The target was a bacterial type II toxin-antitoxin system toxin of the RelE/ParE family.

Target sequence: MRFSVLFTREASGQLDRLETTPASAKRLKAVRKTLGLMETNLRHPSLNTHKFSSLNGPNGEEVFESYAENKTPAAFRVFWHYGPSQGKITIIAITPHP

Starting nanobody binder, numbered sequentially rather than by an antibody scheme: EVQLVESGGGLVQPGGSLRLSCAASGFTFSFFGMSWVRQAPGKGLEWVAVIGPFGGHIDYVDSVKGRFTISRDNAKKSLYLQMNSLRAEDTAVYYCARLDGLNSRSVSAIDVRGQGTLVTVSS

All structures and changes in binding described here were computed, not measured.

## Mutant 1: Thr28His

Thr28His, in the binder's CDR1 loop, was predicted to weaken binding greatly. Thr28 had rested against target Glu39 and hydrogen-bonded to it, a job suited to a short hydroxyl side chain. The histidine mutant could not be placed reliably on the target, so a poor fit of its larger ring was only a possible cause. The starting design remained the current lead.

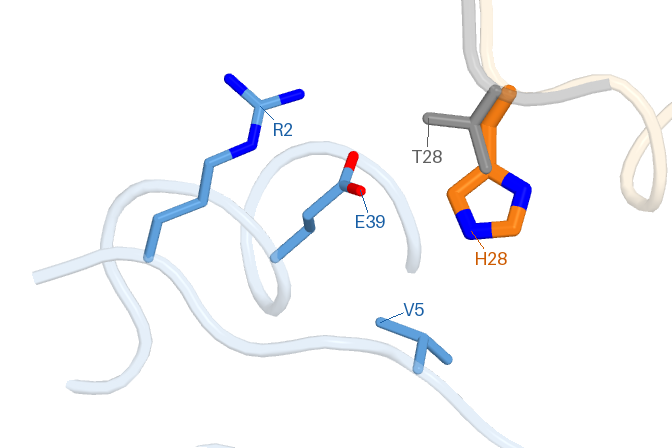
Thr28His, with the old side chain in gray, the new one in orange, and target Arg2, Val5 and Glu39 in blue. These views use one predicted model apiece and draw its polar contacts as dashes; the text goes by what most predictions agree on, which may be fewer bonds.

## Mutant 2: Gly52Ser

When Gly52Ser was put into CDR2, predicted affinity rose sharply. Glycine had only grazed target Asp16, whereas serine sat against it and formed a hydrogen bond. A small hydroxyl donor is a natural partner for a carboxylate, which probably explained the gain. This mutant became the current lead.

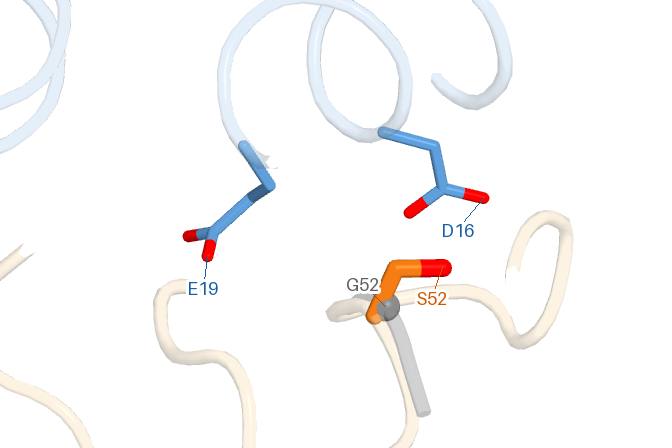
Gly52Ser beside target Asp16 and Glu19.

## Mutant 3: Gly55Tyr

With Gly55Tyr introduced into CDR2, what we saw was much looser predicted binding. Gly55 had made little contact with target Asp16, and the mutant gave no dependable bound structure. The loop may have needed glycine's small size or backbone freedom, but the contacts did not settle this. Glycine stayed.

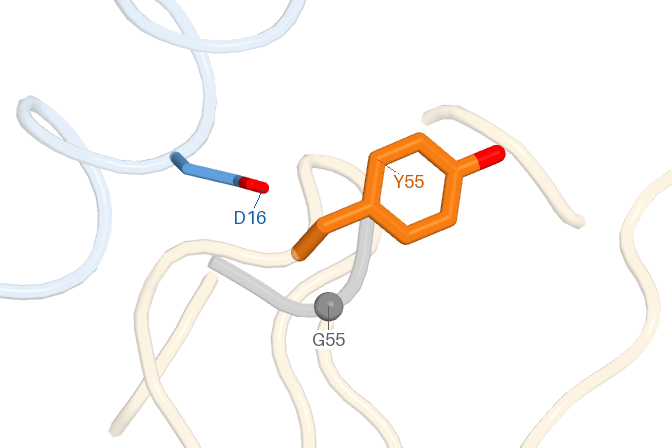
Gly55Tyr laid onto the earlier design's pose, near target Asp16.

## Mutant 4: His57Thr

After His57Thr in CDR2, the binder was expected to bind more loosely. Histidine had lain against both Asp16 and Thr20, about a turn apart on a target helix. Threonine reached only Thr20, suggesting that it was too short to span the pair. The swap was dropped.

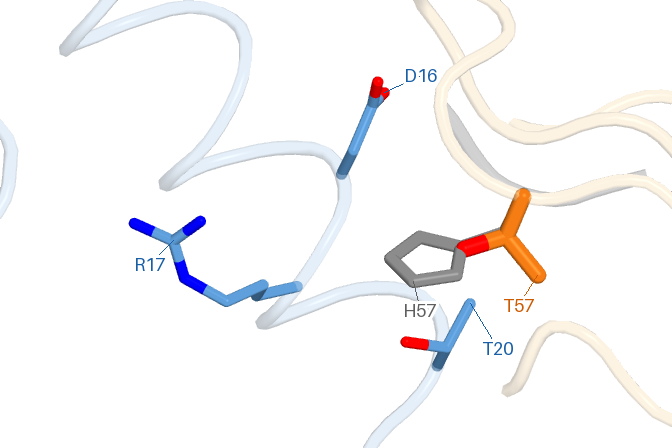
His57Thr with target Asp16, Arg17 and Thr20.

## Mutant 5: Phe54Met

In the case of Phe54Met in CDR2, computed affinity decreased steeply. Phe54 had nestled against target Phe7, Ser12 and Leu15, where a strand meets a helix, while its backbone hydrogen-bonded to Asp16. Methionine kept most of this but leaned on Asp16 in place of Leu15, and binder Asn103 lost its hold on target Glu19. A flexible chain seemed a poor substitute for a flat ring on this largely hydrophobic patch, and Phe54 stayed.

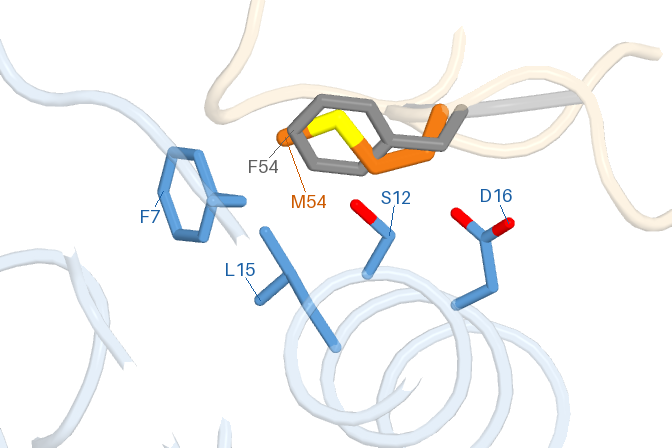
Phe54Met among target Phe7, Ser12, Leu15 and Asp16.

## Mutant 6: Ser52Tyr

The predicted consequence of Ser52Tyr in CDR2 was weakened binding. Tyrosine spread across target Asp16, Glu19 and Thr20 but lacked serine's hydrogen bond to Asp16. Binder Phe31 also lost contact with target Arg32, and binder Leu102 with target Glu19 and Thr21. The ring's wider reach apparently did not repay these losses, so Ser52 was kept.

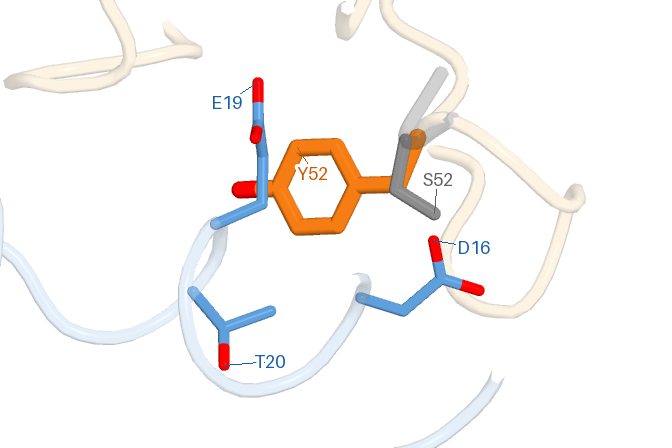
Ser52Tyr with target Asp16, Glu19 and Thr20.

## Mutant 7: Gly33Lys

Gly33Lys, in CDR1, greatly weakened modelled binding. In the current lead, Gly33 only brushed target Glu19. Lysine formed a salt bridge with that residue and a hydrogen bond to its backbone. However, binder Asp100 lost its backbone hydrogen bond to target Arg32, and binder Asn103 let go of target Glu19. Making room for a long side chain may have cost more than the charge pair returned. Gly33 was retained.

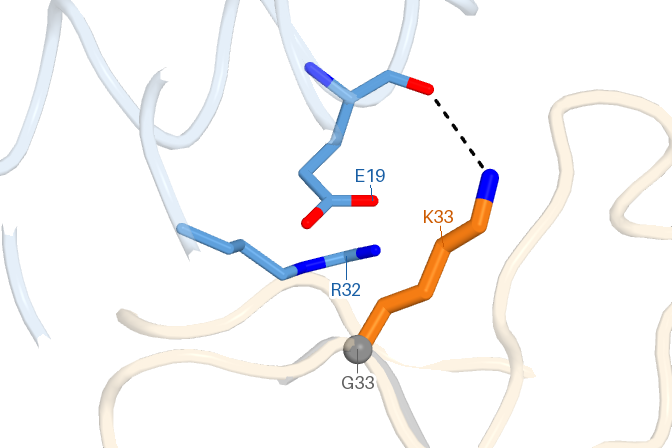
Gly33Lys with target Glu19 and Arg32.

## Mutant 8: Phe54Val

When Phe54Val was put into CDR2, predicted affinity fell a long way. No trustworthy complex emerged, so valine's contacts were unknown. Although hydrophobic, it was presumably too short to cover target Phe7, Ser12 and Leu15 as the ring had. The current lead stood.

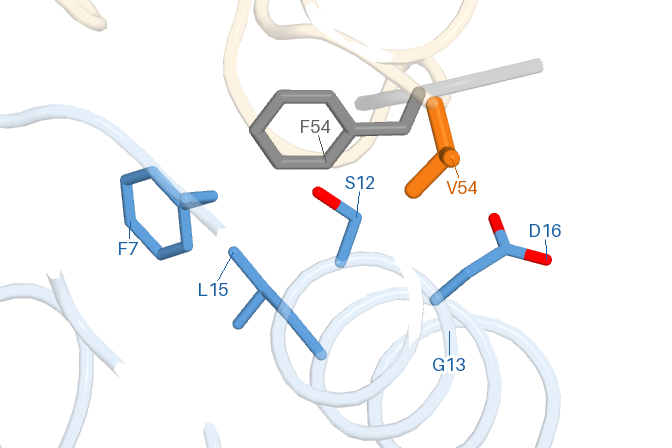
Phe54Val with target Phe7, Ser12, Gly13, Leu15 and Asp16.

## Mutant 9: Phe54Leu

Once Phe54Leu was introduced at the same site, we saw far looser computed binding. This mutant's position on the target was also uncertain. Leucine is nearer to phenylalanine in size than valine is, so the patch around target Phe7 seemed to need aromatic shape as well as hydrophobic bulk. The swap was set aside.

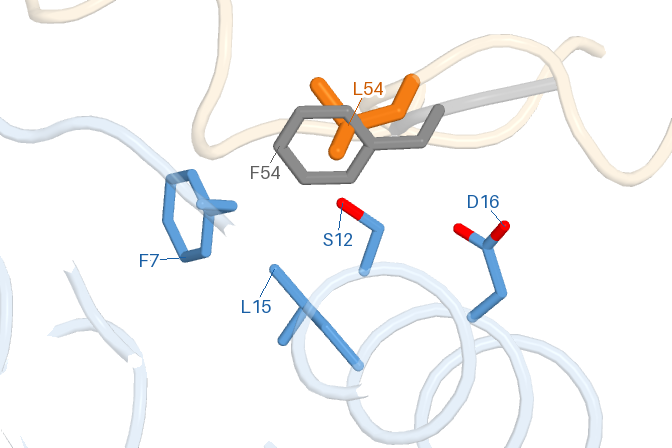
Phe54Leu with target Phe7, Ser12, Leu15 and Asp16.

## Mutant 10: Leu102Gly

After Leu102Gly in CDR3, the binder was predicted to bind much more tightly. Leucine had touched target Glu19, Thr21, Pro22 and Ala25, in and around a loop between helices, while glycine merely skimmed Ala25. Binder Ser52 gained contact with target Glu19, but binder Asn103 lost its packing and backbone hydrogen bond there. These contacts did not explain the gain, though glycine may have let CDR3 relax. This mutant, still carrying Ser52, became the current lead.

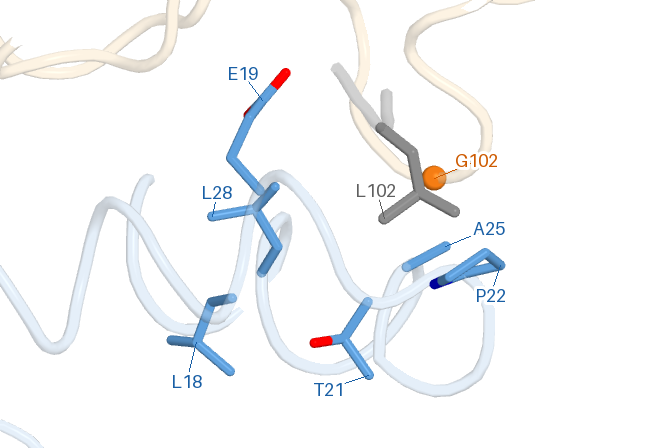
Leu102Gly with target Leu18, Glu19, Thr21, Pro22, Ala25 and Leu28.

## Mutant 11: Phe54Thr

With Phe54Thr in CDR2, expected affinity decreased heavily. Threonine still touched target Ser12, kept the backbone hydrogen bond to target Asp16 and added a side-chain one, while binder Asp100 gained a salt bridge to target Arg32. Yet contact with target Phe7 and Leu15 vanished. Polar gains apparently could not replace that hydrophobic packing, and Phe54 stayed.

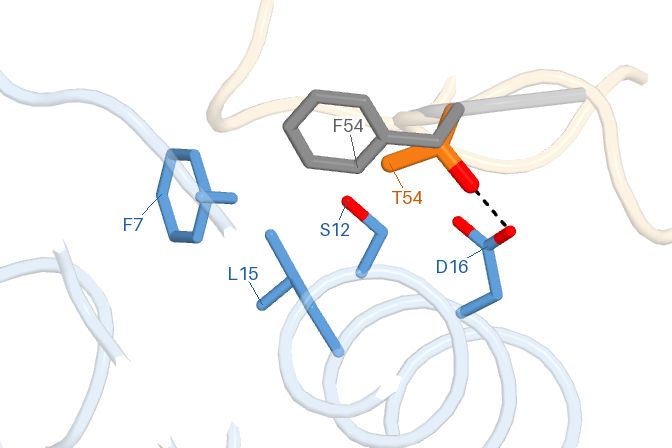
Phe54Thr with target Phe7, Ser12, Leu15 and Asp16.

## Mutant 12: Phe31Leu

The computed consequence of Phe31Leu in CDR1 was severely weakened binding. Phe31 had stretched from target strand residues Val5 and Phe7 to helix residues Arg32 and Leu35. Leucine held only the helix side, probably for lack of reach. Binder Thr28 also lost its packing against target Glu39, as did binder Ser52 against target Glu19. The swap was not kept.

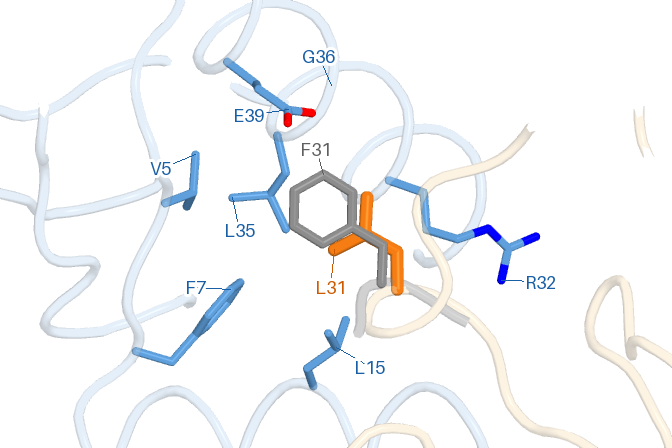
Phe31Leu with target Val5, Phe7, Leu15, Arg32, Leu35, Gly36 and Glu39.

## Mutant 13: Gly33Arg

Gly33Arg, in CDR1, was predicted to weaken binding greatly. Like lysine, arginine turned a glancing contact with target Glu19 into a salt bridge and a hydrogen bond to its backbone. Binder Phe54 gained contact with target Asp16, and binder Asp100 gained a salt bridge to target Arg32 but again lost its backbone hydrogen bond there. That repeated loss suggested that bulk at position 33 disturbed CDR3. Glycine stayed.

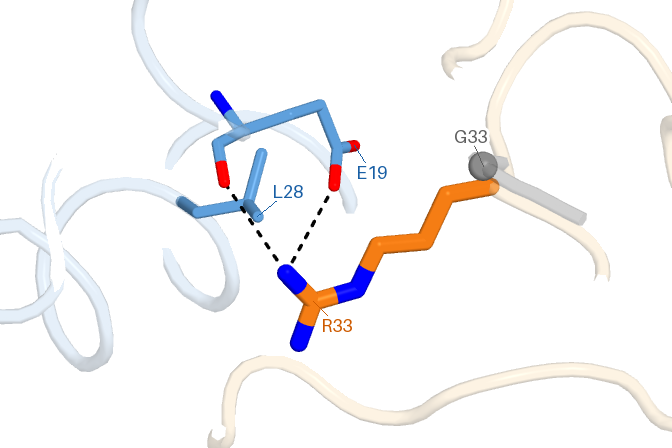
Gly33Arg with target Glu19 and Leu28.

## Mutant 14: Phe31Tyr

When Phe31Tyr was put into CDR1, modelled affinity fell sharply. Tyrosine retained target Phe7, Arg32 and Leu35 but lost Val5. As with leucine, packing disappeared between binder Thr28 and target Glu39, and between binder Ser52 and target Glu19. The added hydroxyl was probably a poor match for this closely fitted, nonpolar site. The current lead was unchanged.

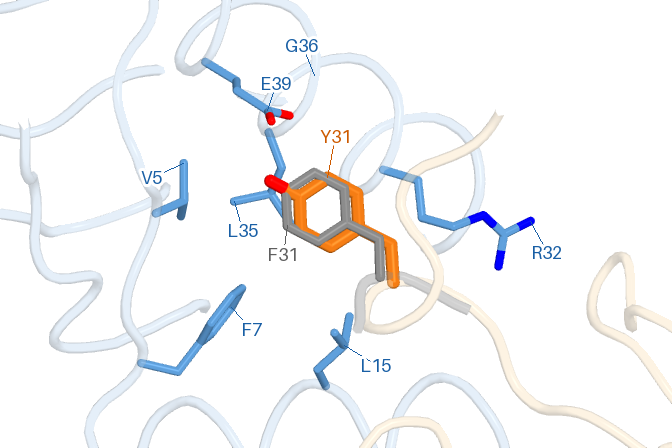
Phe31Tyr with target Val5, Phe7, Leu15, Arg32, Leu35, Gly36 and Glu39.

## Mutant 15: Ser104Arg

With Ser104Arg introduced into CDR3, what we saw was tighter predicted binding. Serine had scarcely reached target Glu19, whereas arginine lay along Glu19 and Thr20 and formed a salt bridge with the glutamate. Binder Ser52 lost contact with that glutamate, but binder Asp100 added a salt bridge to target Arg32 while keeping its backbone hydrogen bond. Position 104 seemed to have the room for a long, positive side chain that position 33 lacked. This mutant became the current lead.

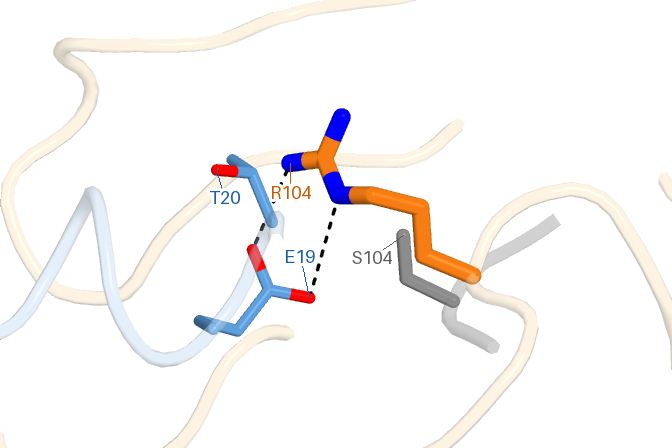
Ser104Arg beside target Glu19 and Thr20.

## Mutant 16: Pro53His

After Pro53His in CDR2, the binder was expected to bind far more loosely. Proline had sat against target Leu15, Asp16 and Glu19. Histidine kept Leu15 and Glu19, reached Leu28, and traded packing against Asp16 for a backbone hydrogen bond. Binder Phe31 gained a backbone hydrogen bond to target Arg32, while binder Asp100 lost its packing against target Lys29. These exchanges did not clearly explain so large a drop; proline's rigidity may have held the loop in shape. Pro53 stayed.

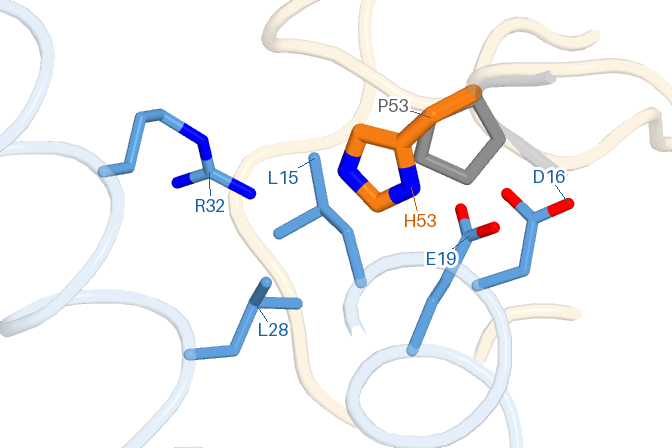
Pro53His with target Leu15, Asp16, Glu19, Leu28 and Arg32.

## The final design and the target's preferences

The best design combined Gly52Ser, Leu102Gly and Ser104Arg. It was predicted to bind far better than the start, with a confidently modelled interface.

Final sequence: EVQLVESGGGLVQPGGSLRLSCAASGFTFSFFGMSWVRQAPGKGLEWVAVISPFGGHIDYVDSVKGRFTISRDNAKKSLYLQMNSLRAEDTAVYYCARLDGGNRRSVSAIDVRGQGTLVTVSS

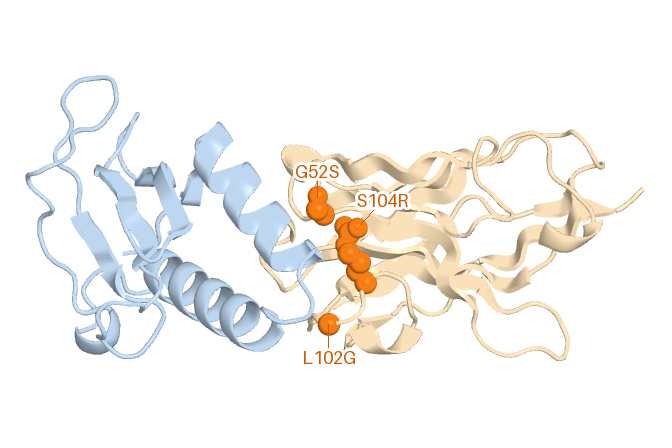
The whole final complex, with the target pale blue, the binder pale orange and the side chains that differ from the start as orange spheres.

The predictions favored phenylalanine at binder positions 31 and 54, together covering target Val5, Phe7, Leu15 and Leu35. Around target Asp16, they favored a small hydrogen-bond donor at binder position 52, proline at 53, glycine at 55 and histidine's reach at 57, with the Gly56 backbone also bonding to the aspartate.

The target's other charged residues were matched by polar partners: binder Thr28 with target Glu39, binder Arg104 with target Glu19, and binder Asp100 with target Lys29 and Arg32. Binder Phe32 also leaned on that arginine, though it, Gly56 and Asp100 were never varied.

The predictions favored glycine over leucine at binder position 102, and argued against long, positive side chains at 33, tyrosine at 52 or 55, and every replacement tried for Phe31 or Phe54. A new salt bridge or hydrogen bond appeared to help only where the side chain also fitted its surroundings.